# Substitutions in a minibinder against a LAGLIDADG homing endonuclease

The target was a bacterial homing endonuclease LAGLIDADG domain-containing protein.

Target sequence: MEQGLLLGVLIGEGHFGGDGKQPHITVRMHTRHQRLFETLLRLCPESRLYGPYTHGGRNYFQWMVRGQALRESLVPLLDRLPLAETDDYVYERYTEMKRKYGL

Starting binder sequence: QNEEERIALEHFESQKKQLRRAIRRAGGKPKKLRRLKNDFIYQFMGMLEDEEAARKFVRKLKRKLRKL

A model of the two together, with the target as the first chain:
């Protein structure tokens, strides 16, 4: 159940990126979704929650997975989930990130 | 002008006081200090979607943090 929650959140809100050297996966949502962020932290114990940030009428948290947590925990988990069967666009973004950063 | 970069820099500057407090609480422990600085820098990398801009911004922040 909770792995399906993670998959759904990443399809709807996930950003797959990096700085050319270090990859990351992030989720940015309004602080009203605080319980969801607490669940993400529990699901990915070495993830980080940043914020709250307020700017231009936005009030949001940022959840981030990078480094060893991304390479050794989150990527193997996502590879076991039915991302390709669920959303083509997000699967493409995810696989492009993996290809670019040697994941 | 990159609006995302401007926002990220504003958040960085607003949080420097909190970072200084966290550095003091680390008590000079090198691994803890390095982790704190990296974690602080990389939170702002995620605010920039352009990869090259994020890389340049991280380098800018690393320079700013050497003075702390």
């Amino acid at each position: 159940m909770e792995q399906g929650l993670l998959l759904g959140v990443l399809i709807g809100e996930g950003h797959f990126g990096g700085d050319g050297k270090q990859p990351h996966i992030t989720v940015r949502m309004h602080t009203r979704h605080q319980r969801l962020f607490e669940t993400l932290l529990r699901l990915c114990p070495e993830s980080r929650l940043y914020g709250p940030y307020t700017h231009g009428g936005r009030n949001y948290f940022q959840w981030m997975v990078r480094g060893q947590a991304l390479r050794e925990s989150l990527v193997p988990l996502l590879d076991r989930l039915p991302l390709a069967e669920t959303d083509d666009y997000v699967y493409e973004r995810y696989t492009e990130m993996k290809r670019k950063y040697g994941l | 002008q990159n609006e995302e970069e401007r926002i990220a820099l504003e958040h960085f500057e607003s949080q420097k006081k909190q970072l200084r407090r966290a550095i003091r609480r680390a008590g000079g422990k090198p691994k803890k200090l390095r982790r704190l600085k990296n974690d602080f820098i990389y939170q702002f990398m995620g605010m920039l979607e352009d990869e090259e801009a994020a890389r340049k911004f991280v380098r800018k922040l690393k320079r700013k943090l050497r003075k702390l």

All structures were computed, and every binding outcome was inferred from them rather than measured.

## The binder's central helix and its neighbours

The first variant, G46N, added an amide side chain to the binder's second, central helix. The starting design could not be placed reliably on the target, so Gly46 had no assignable partners. Against the parent sequence, predicted binding was worse. The variant's placement was also uncertain, leaving the loss unexplained.

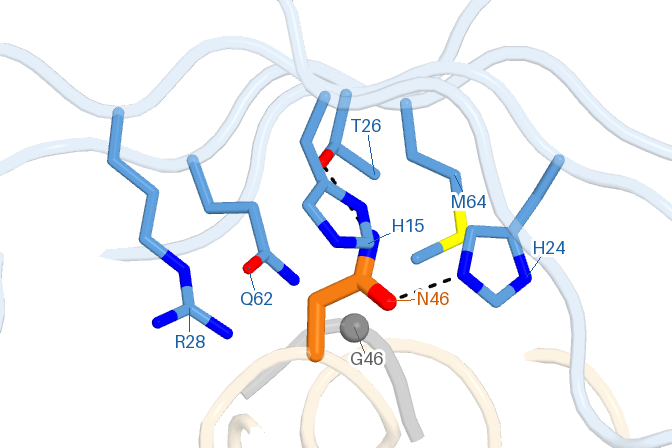
G46N near target His24, Arg28 and Gln62, with the old residue in gray, the new side chain in orange and target residues in blue. Only one of the repeated predictions is pictured each time, with dashes for its possible hydrogen bonds; the description keeps to bonds found in a majority of the models.

Y42H exchanged Tyr42, on the same helix and likewise without known partners, for a smaller, more polar ring. Following this substitution, the target was expected to be bound less well than by the parent sequence. No dependable arrangement emerged to show why.

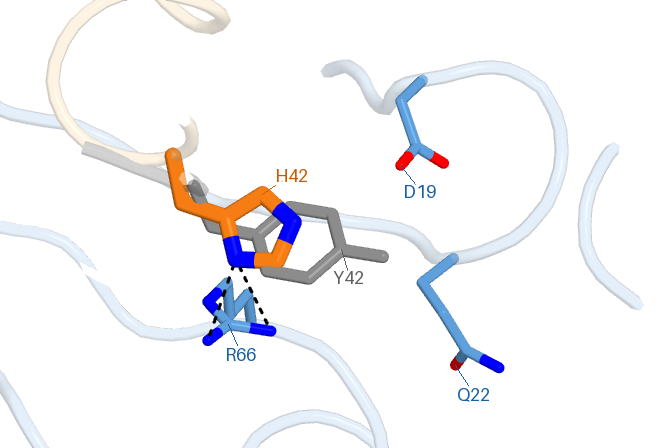
Y42H beside target Asp19, Gln22 and Arg66.

N38H/R55H put histidines in place of Asn38 in the central helix and Arg55 in the third, neither of which had defined contacts. This binder was predicted to be comparable to the parent sequence. Its position remained unresolved, and the pair was not retained.

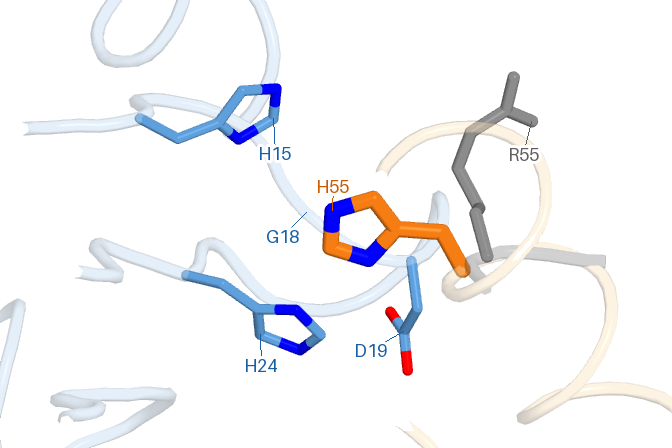
R55H near target Gly18, Asp19 and His24, with the old binder laid onto the new pose.

Y42F kept the ring of binder Tyr42 but removed its hydroxyl. The substitution was computed to be unfavorable for binding. The hydroxyl may have been useful, although no trustworthy contacts were available to support this.

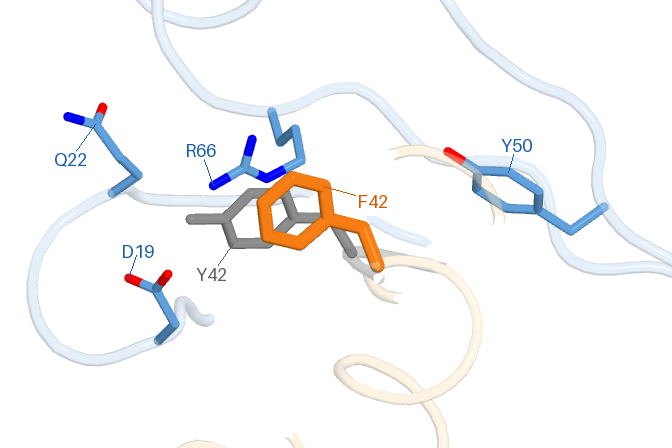
Y42F with target Asp19, Tyr50 and Arg66.

G46D introduced a carboxylate at binder Gly46. Relative to the parent sequence, modelled binding was worse, again without a settled geometry. Together with G46N, this suggested that short polar side chains were poorly accommodated here.

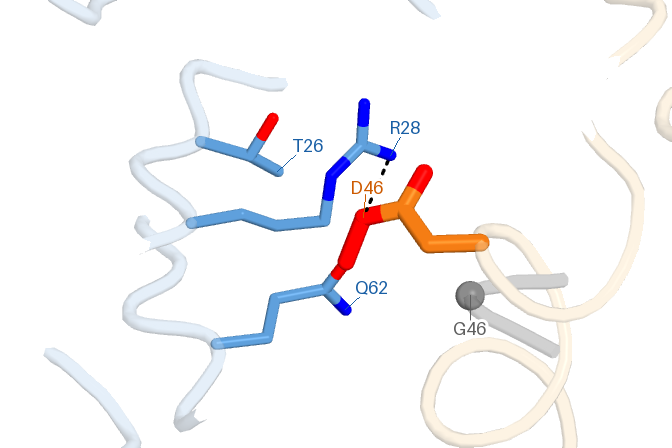
G46D near target Thr26, Arg28 and Gln62, with the old binder superimposed on the new pose.

R6D/D39T/Q43E reversed a charge in the first helix, while removing one acid from the central helix and adding another, all at sites with undetermined partners. Following these changes, weaker binding was predicted. The complex stayed ill defined, and no single substitution could be blamed.

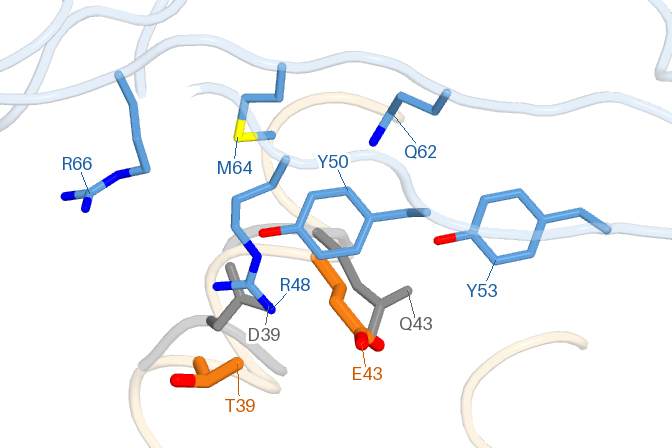
Q43E and D39T with target Arg48, Tyr50, Tyr53 and Arg66.

Q43E/M47Y placed an acid and a phenol one turn apart on the central helix, where the original contacts were also unknown. This variant was a weaker predicted binder than the parent sequence and had no reliable placement. It shared Q43E with the preceding variant, but that substitution was not isolated.

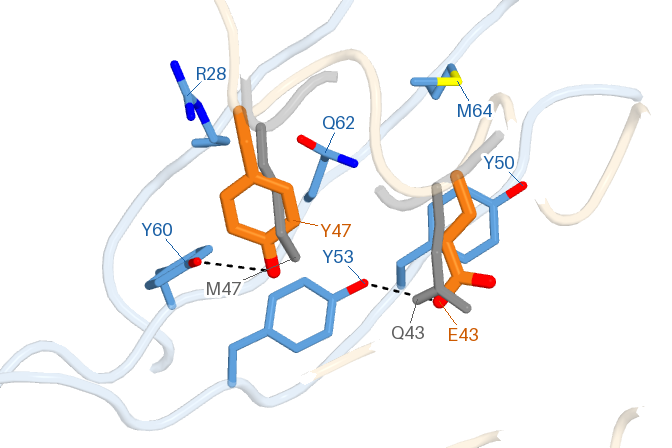
M47Y and Q43E among target Arg28, Tyr50, Tyr53 and Tyr60.

## Side chains of the first and central helices

H11L/L48I, still made on the starting design, replaced His11 in the first helix and Leu48 in the loop after the central helix, neither with established contacts. The pair was predicted to favor binding and was carried forward. The binder now adopted a well-defined position, with Leu11 against target Tyr53 and Ile48 making no persistent contact. Nonpolar packing on the tyrosine ring was a plausible cause, although the two substitutions were not separated.

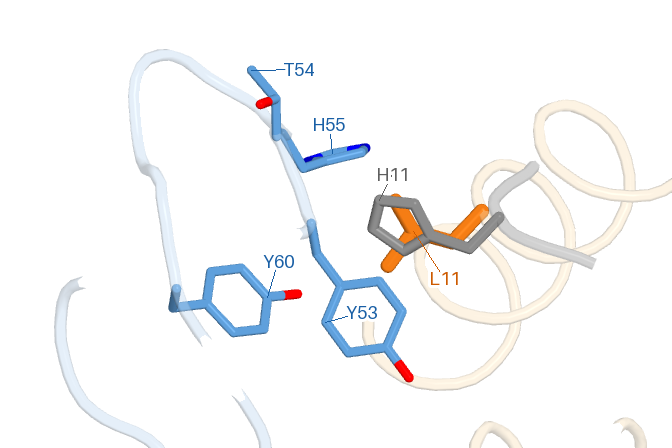
H11L beside target Tyr53, Thr54 and His55.

D39M/Y42D altered two central-helix residues. In the new parent sequence, Asp39 formed a salt bridge with target Arg48 and both touched and hydrogen-bonded to target Tyr50, while Tyr42 rested on target Arg66. Compared with that parent, predicted binding was worse. The defined placement disappeared, perhaps because methionine could not pair with arginine and aspartate offered little packing surface.

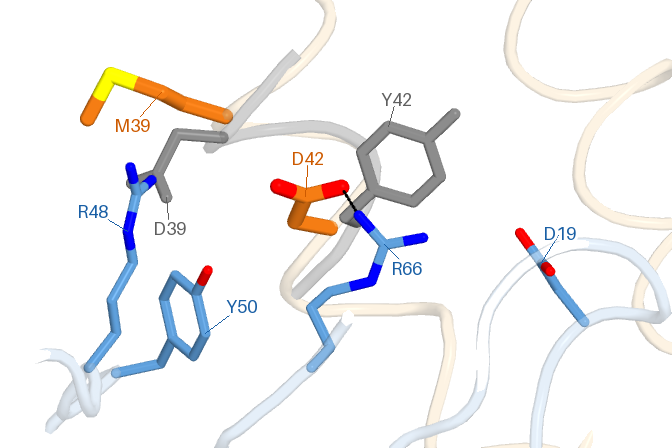
Y42D and D39M with target Asp19, Arg48, Tyr50 and Arg66.

M47K put a positive charge where binder Met47 lay against target Tyr53. Following this substitution, the target was expected to be bound far more weakly than by the parent sequence. The binder could no longer be positioned reliably. Partly burying a charge against an aromatic surface was probably costly.

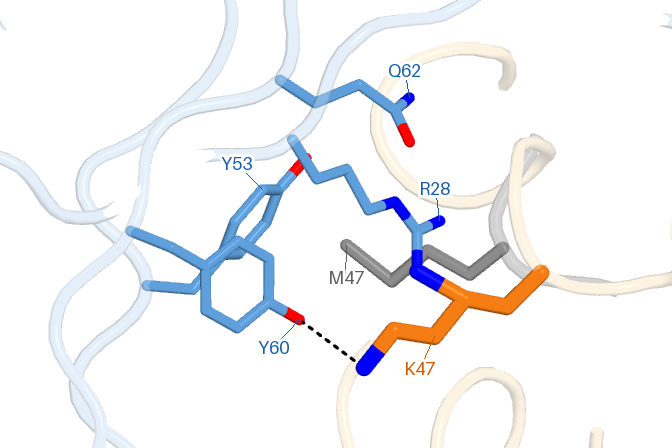
M47K among target Arg28, Tyr53, Tyr60 and Gln62.

M47F replaced the same methionine, next to target Tyr53, with an aromatic ring. The resulting binder was predicted to be stronger and became the parent sequence. Phe47 kept the Tyr53 contact and also reached target Arg28 and Tyr60. Elsewhere, binder Gln15 gained a hydrogen bond to the backbone of target Pro52, and binder Gln43 settled against Tyr53. A broad, nonpolar ring probably suited the flat faces of these tyrosine and arginine side chains. The earlier tyrosine at position 47 was not a clean comparison, since it came with Q43E on a different parent.

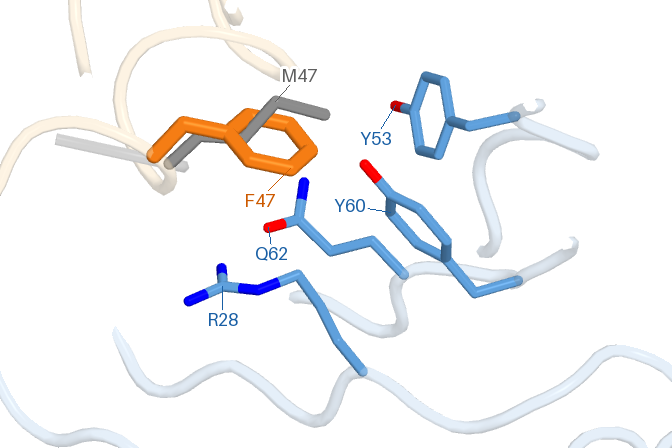
M47F among target Arg28, Tyr53, Tyr60 and Gln62.

## Around target Arg66, Thr54 and Asp19

Y42E substituted an acid for binder Tyr42, which leaned on target Arg66. The change was modelled as unfavorable for binding. Glu42 nevertheless formed salt bridges with target Arg48 and Arg66, and binder Glu10 gained contact with target His55, while binder Arg55 lost its hydrogen bond to the backbone of target Asp19. The new ion pairs may not have repaid that loss and the cost of shedding water, but the contacts gave no clear explanation.

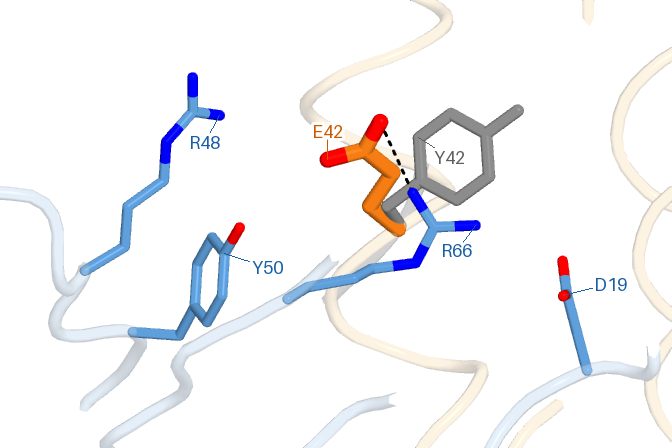
Y42E with target Asp19, Arg48, Tyr50 and Arg66.

S14Q lengthened Ser14, a first-helix residue with no lasting target contact. Against the parent sequence, predicted binding was better, and the substitution was kept. Gln14 lay against target Thr54 and hydrogen-bonded to its backbone, while the backbone of binder Asp39 gained a hydrogen bond to target Tyr50. Glutamine apparently spanned a gap that serine could not.

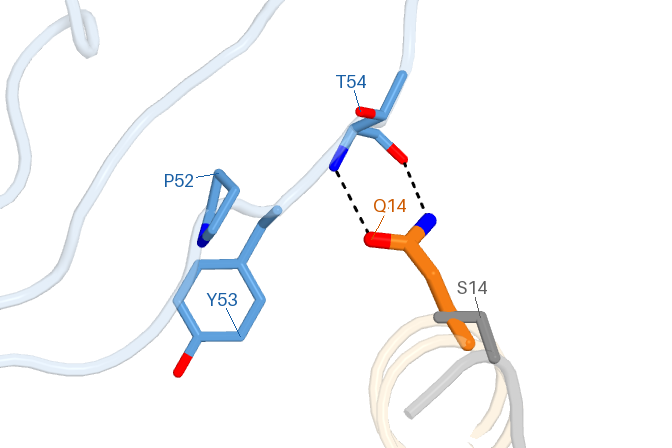
S14Q beside target Pro52, Tyr53 and Thr54.

L11Y/Q14R/G46P changed three binder residues: Leu11 on target Tyr53, Gln14 on target Thr54, and Gly46, whose backbone hydrogen-bonded to target Arg28. Following these substitutions, the target was expected to be bound about as well as by the parent sequence, which was retained. Tyr11 stayed on Tyr53 and bonded to the Thr54 backbone, Arg14 found no stable partner, and Pro46 met target His24, Gln62 and Met64. Binder Asp39, Tyr42 and Met45 gained contacts, but Gln15 lost its bond to target Pro52, and both Gln15 and Gln43 lost their packing against Tyr53. Gains and losses may have cancelled.

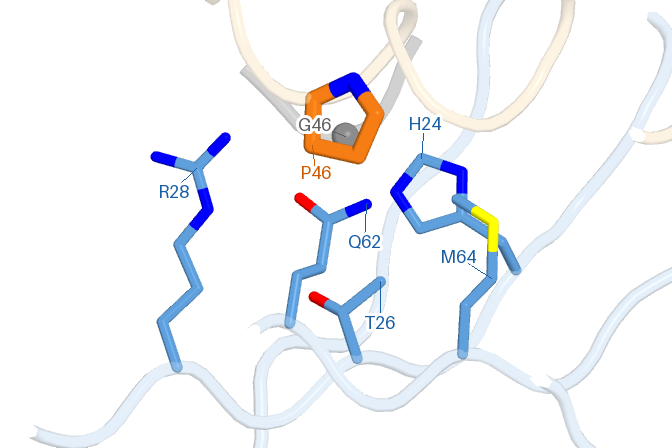
G46P near target His24, Arg28, Gln62 and Met64.

Y42E/M45A/E49K replaced Tyr42 and Met45 of the central helix, which touched target Arg66 and Asp19 respectively, and the loop residue Glu49, which had no regular partner. This binder was predicted to be stronger than the parent sequence, and all three substitutions were carried forward. Glu42 rested on Arg66, close to the like charge of Asp19, while Ala45 only grazed target Asp19 and His24, and Lys49 remained unengaged. Binder Arg55 gained a hydrogen bond between its backbone and that of Asp19, whereas binder Glu51 lost contact with target Asp19 and Gly20. Because Y42E alone had been unfavorable on an earlier parent, the benefit may have depended on its companions. A smaller residue 45 might have let the target loop settle differently, but this was not tested separately.

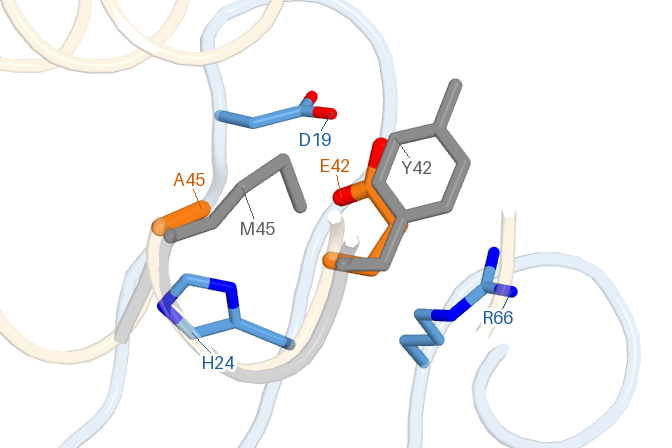
Y42E and M45A with target Asp19, His24 and Arg66.

## The target strands bearing Tyr50, Tyr53 and Gln62

Q43P/A45G/R55V altered the central and third helices. Binder Gln43 lay against target Tyr50 and Tyr53, hydrogen-bonded to the latter, and bonded through its backbone to target Gln62. Ala45 lightly touched target Asp19 and His24, and Arg55 held the backbone bond to Asp19. The combination was predicted to be strongly unfavorable, and no reliable placement survived. Proline and glycine both tend to destabilize helices, so a disturbed central helix may have compounded the loss of the glutamine.

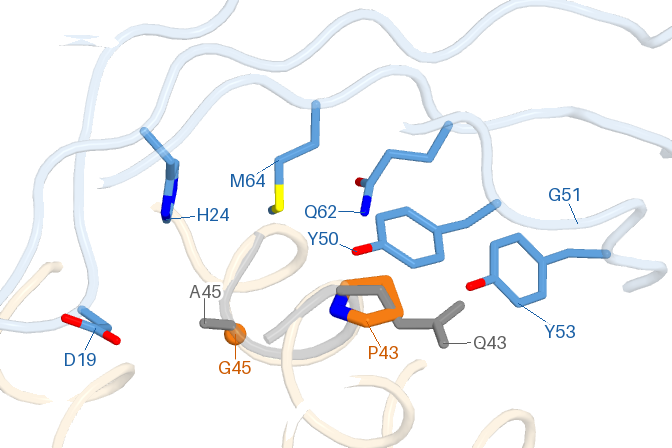
Q43P and A45G near target Asp19, His24, Tyr50, Tyr53 and Gln62.

Q43Y put an aromatic ring in place of the glutamine that touched target Tyr50 and Tyr53. Relative to the parent sequence, computed binding was far worse. The binder again lacked a defined position, possibly because a site that fitted a slender amide had no room for a rigid ring.

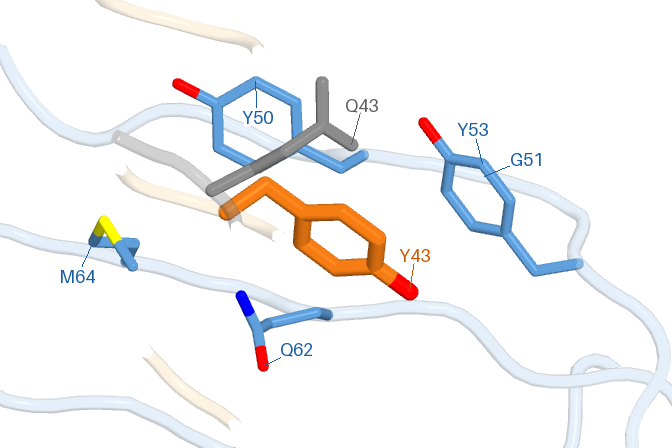
Q43Y among target Tyr50, Tyr53, Gln62 and Met64.

## The interface as a whole

The best design carried H11L/S14Q/Y42E/M45A/M47F/L48I/E49K. It was predicted to bind far better than the starting design, through a confidently modelled interface.

Final binder sequence: QNEEERIALELFEQQKKQLRRAIRRAGGKPKKLRRLKNDFIEQFAGFIKDEEAARKFVRKLKRKLRKL

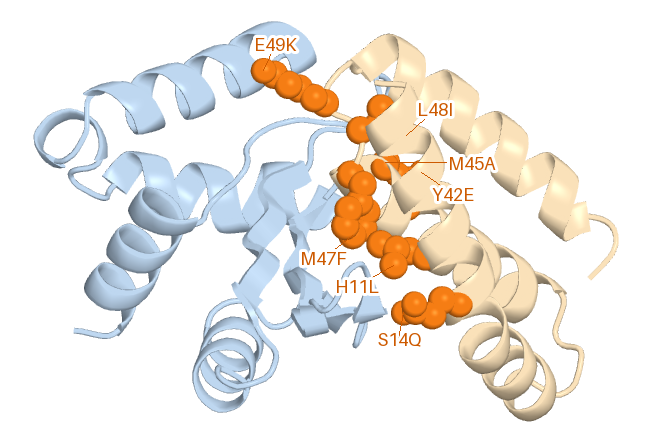
The final complex, with the target in pale blue, the binder in pale orange and side chains that differ from the start as orange spheres.

The predictions favored a binder that surrounded target Tyr53 with uncharged side chains: phenylalanine at 47, a residue with nonpolar surface such as leucine at 11, and glutamines at 15 and 43. Binder Gln14 and Gln15 also supplied amides long enough to reach the target backbone at Thr54 and Pro52. Phe47 and Gln14 had the clearest support, each having improved predicted binding as a single substitution.

Around this core, the preferred model paired binder Asp39 with target Arg48 and Arg66, and binder Glu51 with target Lys100 and Tyr101. The binder backbone at Gly46 and Arg55 bonded to target Arg28 and Asp19, respectively.

The predictions argued most strongly against lysine at 47, tyrosine at 43 and the combination that placed proline at 43 and glycine at 45. Asparagine and aspartate at 46 were disfavored in the starting design, although proline there was later tolerated in combination. Every lone replacement of Tyr42 also lowered predicted binding, even the one that added salt bridges, and glutamate there was favored only alongside other substitutions.